The target was a CYTH domain-containing protein from Bacillaceae.

Target sequence: MHTEKEIEFKNLLTKDEFEQMLAHFQVDSDDFYTQTNYYFDTSSNYFKEKKMGFRLRVMANKNELTLKVPEKEHIMNETTYLLTDSEKEEILQNLHFPDIPIINQIKNEGTLTCIGSMQTNRANKTFENGMLFFDHSLYSQTEDFEVEYECDNVENGKKVFVNLLESLQIPIRSADKKIARLINYNHTLKG

Starting minibinder sequence: DLEEAFLEFTEQEWNSFRAFMREAKERGLLTPEQRRELRKAFFDFQIAQQRAFEAFLEEYLAQ

Backbone model:
């Protein structure tokens, strides 16, 4: 178990803007790795109502179960549990989560189920004492492109991120969390 | 689960593509621009494949 504070800024990109960013930072195709995110909530929408996120992230060599809890604008507290492949399969096949505090906390909130999944191709580069993530995400019948900047200071990080976008002539477009975009898209398709 | 199996399949496709791109880079078979164009084409293939799978699910499993 590991808990950390995340400060991040996000901007949605057009496909052309995404390619412009990749070229600017000299991101090559083999810098990308894939990850699959499975998002969970209760029948009462416990996490959604509290603006939290609960996800299983599956990567080539590790499985991460993460609880995201908002602290302030642009600041999230993340608690991550590394799972064995067996523990991952118990979640995906049987909805059997490990014995962790949040599971006991929500036991009266209805059944915990997978509310969606998303595959993301991600590359990263260090930038101005922080990290940029270049995300191509696929979910349902759509895709989107995004840049995220993780940093250690909200005020300086915002300035750095906005200056980067302006220098590349990319408009500021606020981005909802990936899970919110997935849910909203699925609502429009399925009613 | 069929959706999980599909995601595993697409992960394998990506791993194969990444390995090919790394080899092409290391052996000097493609310029940086050619690698960029091929990666763009692969991303286009990924969304096209996902749409085809989702359309199959809607048609087949709704029956």
């Amino acid at each position: 178990m590991h808990t950390e504070k995340e400060i991040e800024f996000k901007n949605l990109l057009t496909k052309d803007e995404f390619e412009q960013m990749l070229a600017h930072f000299q991101v090559d195709s083999d810098d990308f790795y894939t990850q699959t995110n499975y998002y969970f909530d209760t029948s009462s929408n416990y996490f959604k109502e509290k603006k939290m996120g609960f996800r299983l992230r599956v990567m080539a060599n590790k499985n991460e179960l993460t609880l995201k809890v908002p602290e302030k604008e642009h600041i999230m507290n993340e608690t991550t549990y590394l799972l064995t492949d067996s523990e991952k399969e118990e979640i995906l096949q049987n909805l059997h989560f490990p014995d962790i505090p949040i599971i006991n906390q929500i036991k009266n909130e209805g059944t915990l189920t997978c509310i969606g999944s998303m595959q993301t191709n991600r590359a990263n580069k260090t930038f101005e004492n922080g990290m940029l993530f270049f995300d191509h995400s696929l979910y349902s019948q759509t895709e989107d492109f995004e840049v995220e900047y993780e940093c250690d200071n909200v005020e300086n990080g915002k300035k750095v991120f906005v200056n980067l976008l302006e220098s590349l002539q990319i408009p500021i477009r606020s981005a909802d969390k990936k899970i919110a975009r997935l849910i909203n898209y699925n609502h429009t398709l399925k009613g | 689960d069929l959706e999980e199996a599909f995601l595993e399949f697409t992960e394998q496709e990506w791993n194969s593509f990444r390995a090919f791109m790394r080899e092409a880079k290391e052996r000097g078979l493609l310029t940086p621009e050619q690698r960029r164009e091929l990666r763009k084409a692969f991303f286009d293939f990924q969304i096209a494949q996902q749409r085809a799978f989702e359309a199959f699910l809607e048609e087949y499993l709704a029956q």

Every structure and every effect on binding below was computed, not measured.

## Variant 1: M21L

Binder M21, in helix 1, rested against target S29. Here's my read on M21L: probably a large loss in predicted affinity. The binder could no longer be placed reliably on the target. Branched leucine may have lacked methionine's reach and flexibility, though that small contact hardly explained so large an effect. The starting design remained the incumbent.

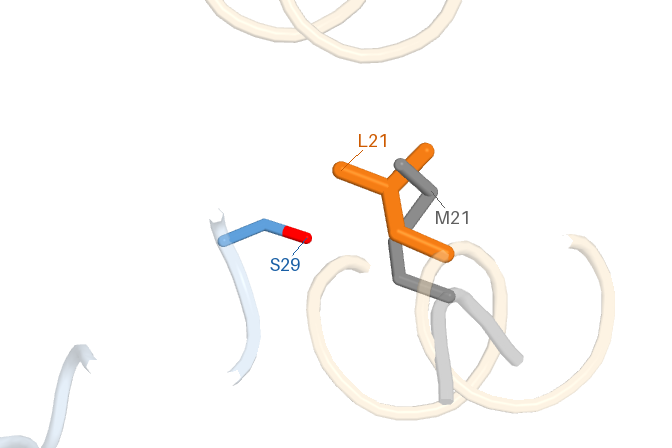
M21L beside target S29, with the old side chain in gray, the new one in orange and the target in blue. Dashes in these pictures mark polar contacts in a single prediction; the text goes by what most predictions agree on, which may be fewer bonds.

## Variant 2: L7S+D44I

Binder L7, in helix 1, lay against target Y38, while D44, in helix 2, formed a salt bridge with target K15. Variant L7S+D44I was predicted to be strongly affinity-lowering and was dropped. No dependable binding mode emerged. Either shrinking a hydrophobic side chain or removing a charge pair could have been responsible.

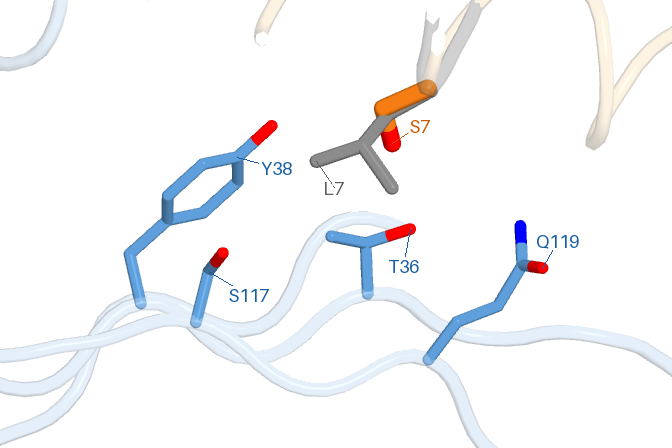
L7S overlaid on the incumbent's pose, near target T36, Y38, S117 and Q119.

## Variant 3: L7E

This edit put an acid in place of the leucine touching target Y38. Compared with the incumbent, the binder carrying L7E showed a large loss of computed affinity. Its placement was uncertain, and it was discarded. The likely trouble was that a carboxylate, which is costly to pull out of water, made a poor partner for the tyrosine ring.

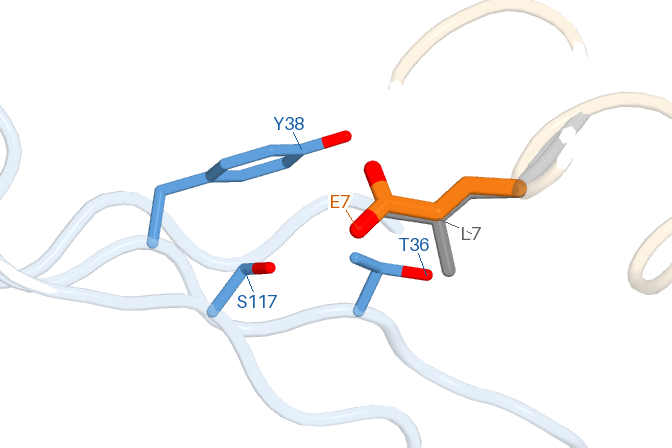
L7E superimposed on the incumbent's pose, with target T36, Y38 and S117.

## Variant 4: E4K+I47W

Binder E4 touched target L92, and I47, in helix 2, nestled among target L138, T142 and E143. Summary for E4K+I47W: a major predicted setback. With no trustworthy complex to inspect, I suspected that tryptophan was too bulky for the isoleucine's space, but could not exclude the charge reversal. Neither edit was kept.

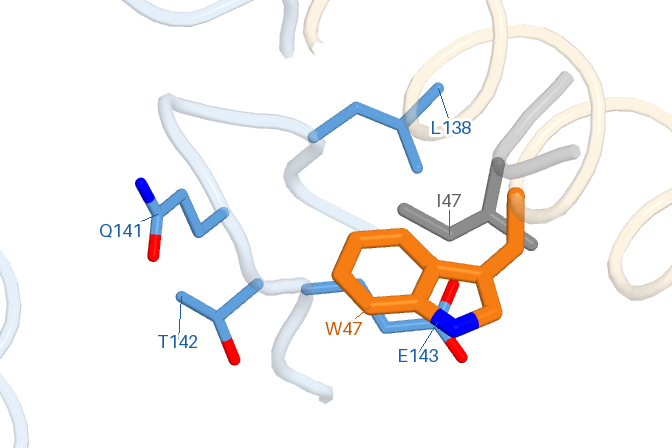
I47W among target L138, Q141, T142 and E143.

## Variant 5: K40R+R51Y

In helix 2, K40 leaned on target E19, while R51 lay along target Q141 and hydrogen-bonded to its backbone. Following K40R+R51Y, the complex was predicted to be far less stable, so the incumbent stood. The new contacts could not be determined. Trading a flexible cation for an aromatic ring was the more drastic change, but its effect was not isolated.

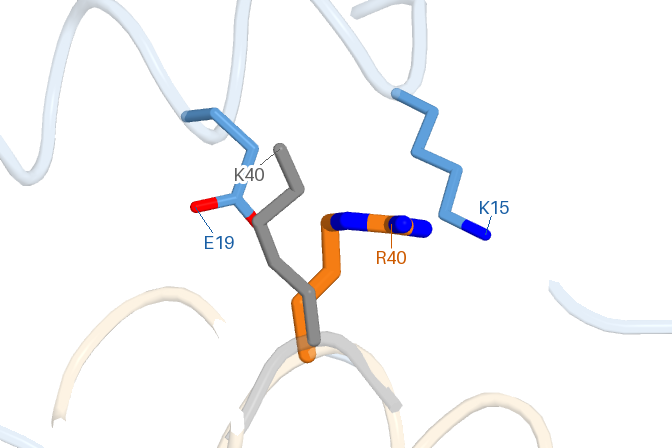
K40R laid onto the incumbent's pose, beside target K15 and E19.

## Variant 6: R22K

Binder R22, in helix 1, formed a salt bridge with target D30. My read on R22K was probably no real difference in predicted affinity. The shorter lysine only grazed target D30, which suggested that this bridge was dispensable, at least with a positive charge still nearby. The incumbent kept its arginine.

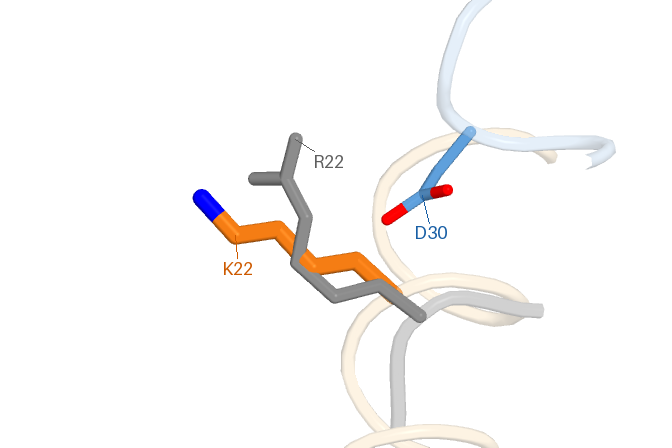
R22K next to target D30.

## Variant 7: R35N+Q46A

Both edits fell in helix 2, where R35 paired with the charge of target D28 and Q46 hydrogen-bonded to target N121. Variant R35N+Q46A came out as sharply affinity-lowering in the prediction and was set aside. It had no well-defined position on the target. Asparagine cannot form a salt bridge, nor alanine a side-chain hydrogen bond, so either loss may have mattered.

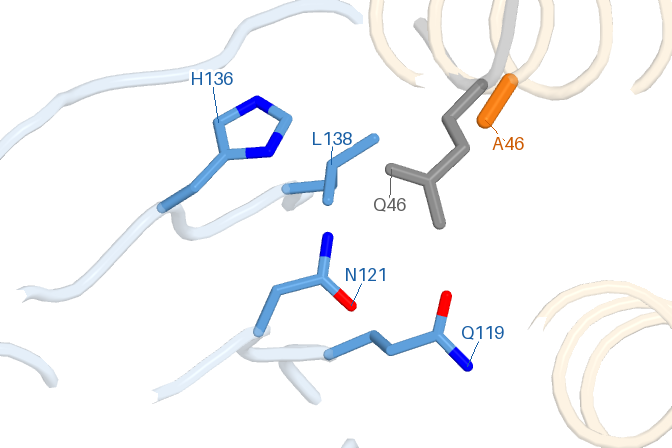
Q46A overlaid on the incumbent's pose, with target Q119, N121, H136 and L138.

## Variant 8: K25Y

Binder K25, late in helix 1, lay against target D28 and made salt bridges to both it and target D30. Relative to the incumbent, the binder carrying K25Y showed a steep fall in expected affinity. No convincing complex was found, and the lysine stayed. This acidic patch probably needed a positive charge that tyrosine could not supply.

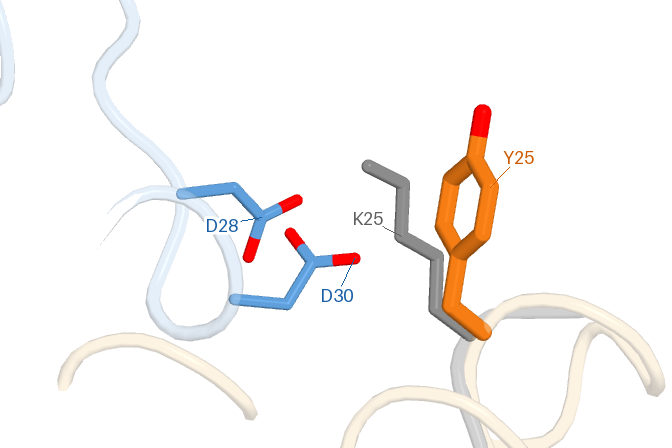
K25Y placed on the incumbent's pose, beside target D28 and D30.

## Variant 9: R36K+F43M

In helix 2, R36 only brushed target E19 and A23, whereas F43 sat against target F32, N121 and H136. Summary for R36K+F43M: a large computed setback, with neither edit retained. The binding geometry was unresolved. Losing the aromatic ring seemed a likelier cause than a conservative swap at the rim, although the pair could not establish that.

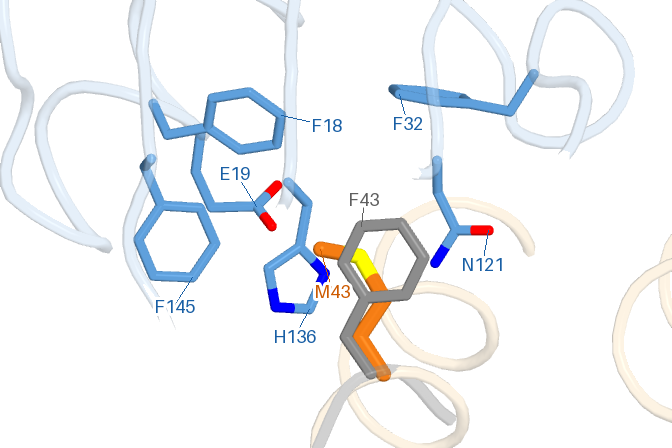
F43M with target F18, E19, F32, N121, H136 and F145.

## Variant 10: R36V+E54Y

Here the arginine skimming target E19 and A23 became valine, and E54, which touched target S140 and Q141 farther along helix 2, became tyrosine. Following R36V+E54Y, the modelled complex was more stable, and this variant became the incumbent.

V36 made only glancing contact with target E19 and S29, and Y54 rested on target S140. Helix 1 contacts changed too: binder E3 gained a hydrogen bond to target S117, and L7 gained packing with target T36 and a backbone hydrogen bond to target Q119, while M21 lost contact with target S29. The binder may have settled a little differently as a whole, and neither edit could take sole credit.

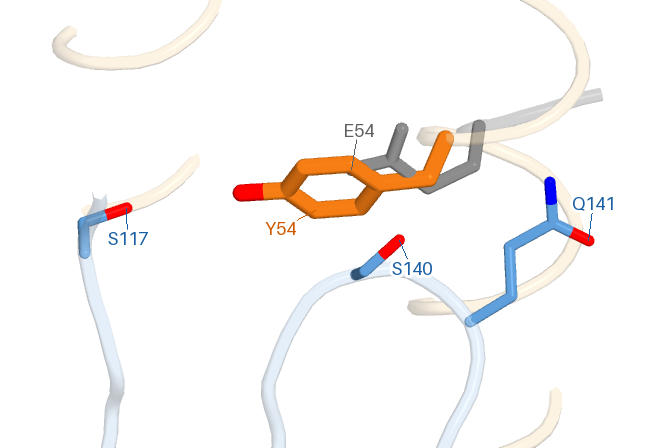
E54Y with target S117, S140 and Q141.

## Variant 11: R18F

Binder R18, in helix 1, touched target D30 and hydrogen-bonded to the backbone of target D30 and F32. My read on R18F was a probable gain in predicted affinity, and it joined R36V+E54Y in the incumbent.

The new ring lay against target F32, Y33 and N121. Binder E11 gained a hydrogen bond to target T36 and contact with target V58, and W14 gave up its contacts with target F32 while reaching target Q119. Binder Q50 lost its hydrogen bond to the backbone of target S140. Covering an aromatic patch apparently outweighed the lost hydrogen bonds, which often yield little where water competes for them.

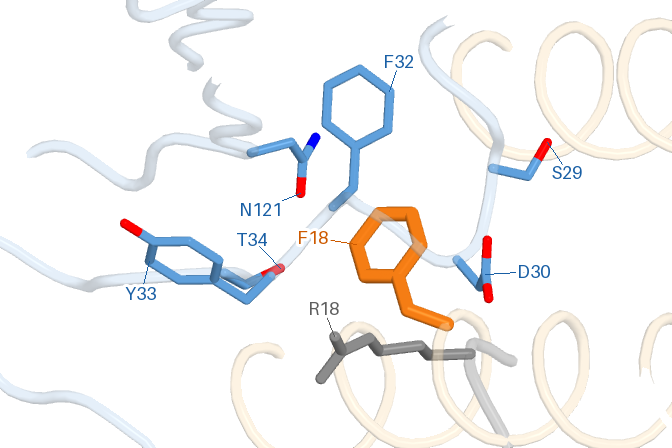
R18F among target S29, D30, F32, Y33, T34 and N121.

## Variant 12: R51K

Binder R51 still lay along target Q141 and hydrogen-bonded to its backbone. Variant R51K was computed to be affinity-preserving and was not adopted. Lysine kept the packing without the hydrogen bond, so a long, positive side chain seemed sufficient. Loss of that bond alone was therefore unlikely to explain the result for K40R+R51Y.

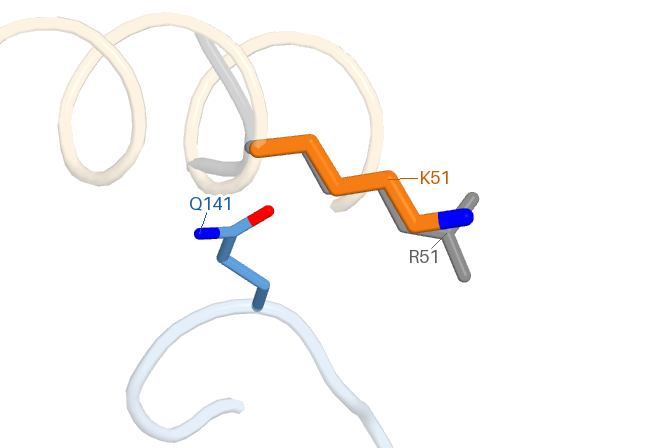
R51K alongside target Q141.

## Variant 13: W14N+R39M

Binder W14, in helix 1, covered target T34, Q119 and L138. In helix 2, R39 formed a salt bridge with target E19 and lay across target S29 and F32. Against the incumbent, the binder carrying W14N+R39M showed a loss of predicted affinity and was rejected.

N14 hydrogen-bonded to target T34 and Q119 but no longer reached target L138, and M39 kept the packing without the salt bridge. Binder E11 lost its hold on target T36 and V58, and N15 its bond to the backbone of target T34. Gains elsewhere, including a salt bridge from K40 to target E19, evidently fell short. The missing ring, the missing charge or both could have been responsible.

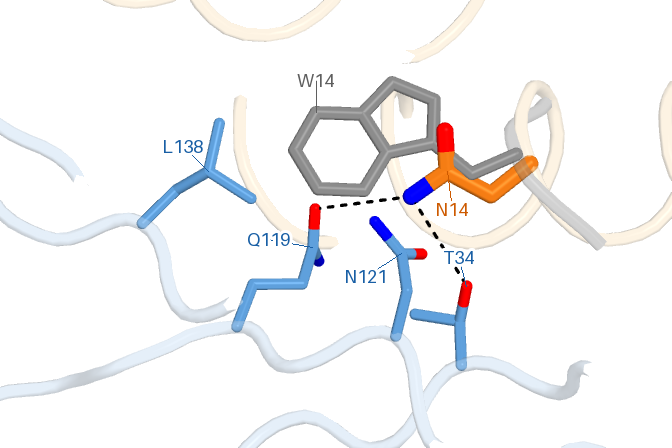
W14N with target T34, Q119, N121 and L138.

## Variant 14: M21E

In the incumbent, binder M21 was back in contact with target S29. Summary for M21E: a predicted setback, so methionine stayed. Glutamate kept that contact and even added a hydrogen bond to the serine. Partly burying an acid near target D30 may have cost more than the bond returned. Together with M21L, this suggested a preference for a long, unbranched, uncharged side chain.

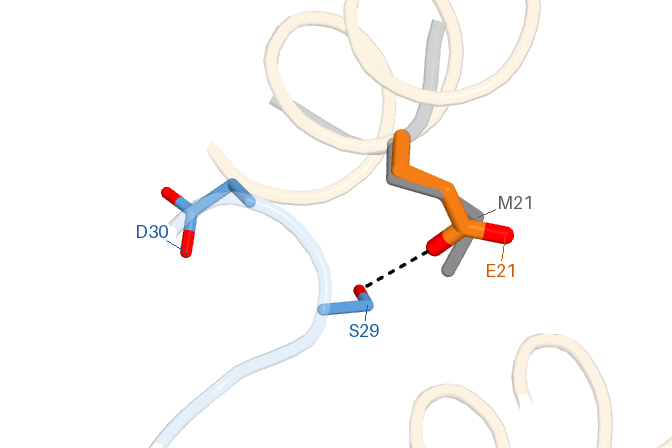
M21E near target S29 and D30.

## Variant 15: Q46D+E58I

Binder Q46 hydrogen-bonded to target N121, while E58, late in helix 2, scarcely reached target Q141. Following Q46D+E58I, the complex was expected to be much less stable, and the incumbent held. No reliable arrangement emerged. Both variants that shortened Q46 had fared very poorly, hinting that its reach mattered, but each carried a second edit.

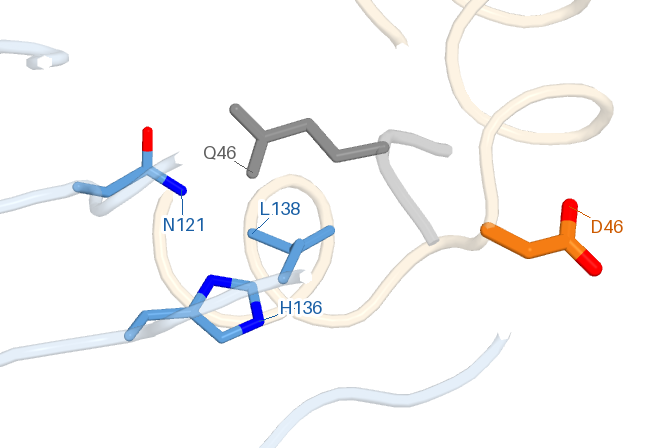
Q46D superimposed on the incumbent's pose, with target N121, H136 and L138.

## Variant 16: E11M+R51K

Binder E11, in helix 1, hydrogen-bonded to target T36 and touched target V58, while R51 engaged target Q141. My read on E11M+R51K was probably no real change in computed affinity. M11 spread over target T34, Q35, V58 and M59, and K51 again kept only its packing. Since R51K alone had been neutral, methionine's broader contact plausibly offset the lost hydrogen bond. Neither edit was carried forward.

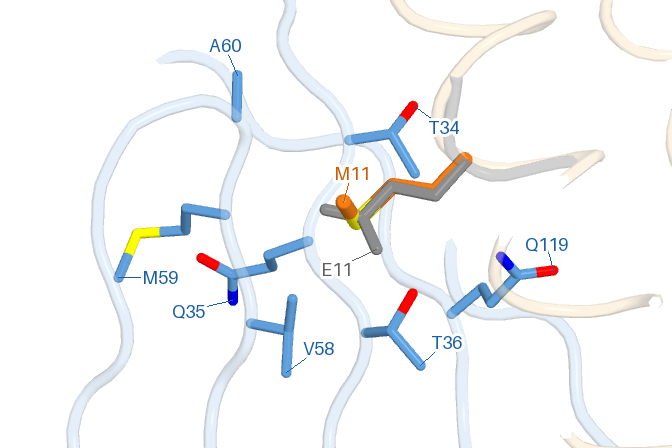
E11M amid target T34, Q35, T36, V58 and M59.

## Variant 17: E4V+T10S

Early in helix 1, E4 touched target L92 and sat near the like charge of target E89, while T10 hydrogen-bonded to target Q119. Variant E4V+T10S was predicted to be affinity-preserving, leaving the incumbent in place. Valine maintained the leucine contact, and serine the hydrogen bond. Removing the apparent repulsion brought no evident benefit, unless the other edit masked it.

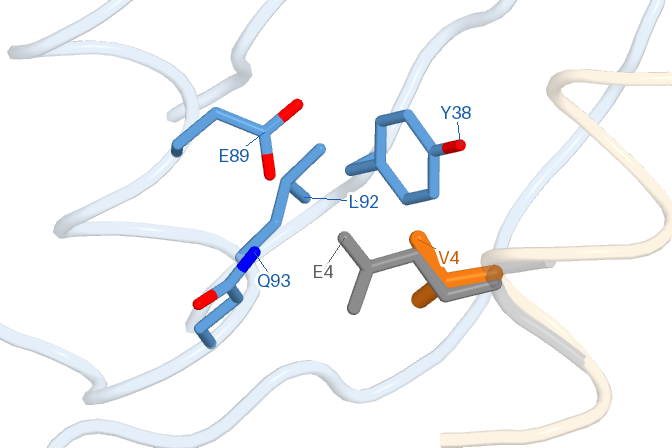
E4V near target Y38, E89, L92 and Q93.

## Variant 18: L7D+T10Q

Binder L7 sat against target T36, Y38 and Q119, and both its backbone and T10 hydrogen-bonded to that glutamine. Compared with the incumbent, the binder carrying L7D+T10Q showed a loss of modelled affinity and was not kept.

D7 retained the backbone bond and the contact with target T36, but lost its packing with target Y38 and Q119. It hydrogen-bonded to target S117, while binder E3 ceased to. Q10 touched target Q119 without a hydrogen bond. The result fitted a need for hydrophobic packing at binder position 7, though T10Q may have contributed.

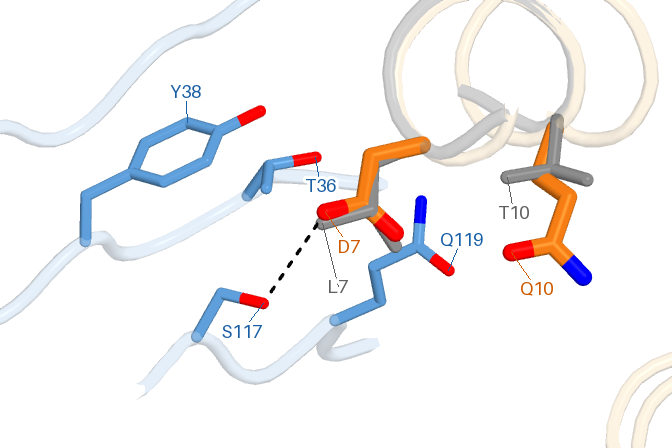
L7D+T10Q with target T36, Y38, S117 and Q119.

## The best design and what the target wanted

The best design was variant 11, carrying R18F+R36V+E54Y. It was predicted to bind far better than the start, with a confidently modelled interface.

Final sequence: DLEEAFLEFTEQEWNSFFAFMREAKERGLLTPEQRVELRKAFFDFQIAQQRAFYAFLEEYLAQ

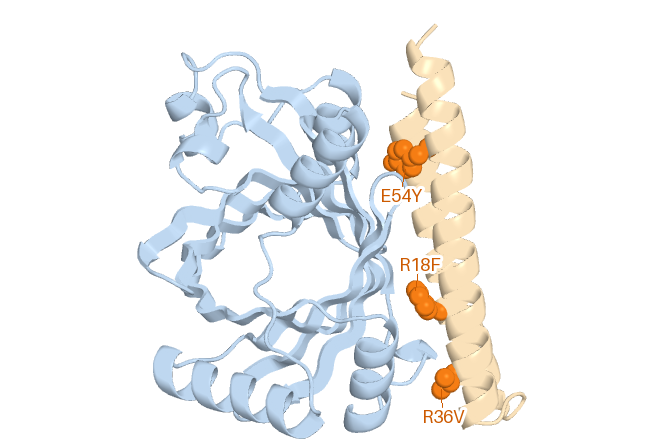
The whole final complex, with the target in pale blue, the binder in pale orange and the side chains of R18F+R36V+E54Y as orange spheres.

The predictions favored a hydrophobic binder face across the target's strands: L7 on target Y38, W14 on target T34 and L138, F18 and F43 around target F32 and N121, and I47 on target L138 and T142. Single edits supported leucine at position 7 and phenylalanine at 18, while the case for the others rested on paired edits. Binder V36 and Y54 were favored as a pair.

Around that face, the predictions favored a positive charge at binder position 25, opposite target D28 and D30, and methionine at 21. Less directly, they supported keeping binder R35, R39 and D44 for their salt bridges and Q46 for its hydrogen bond. Binder positions 4, 10, 11, 22 and 51 each tolerated a substitution.

The changes to avoid were polar or acidic residues at binder position 7, leucine or glutamate at 21, tyrosine at 25 and, more tentatively, smaller side chains at 14, 43 and 46 or a bulkier one at 47. A new hydrogen bond was no guarantee of better predicted binding, especially when it came at the expense of hydrophobic packing.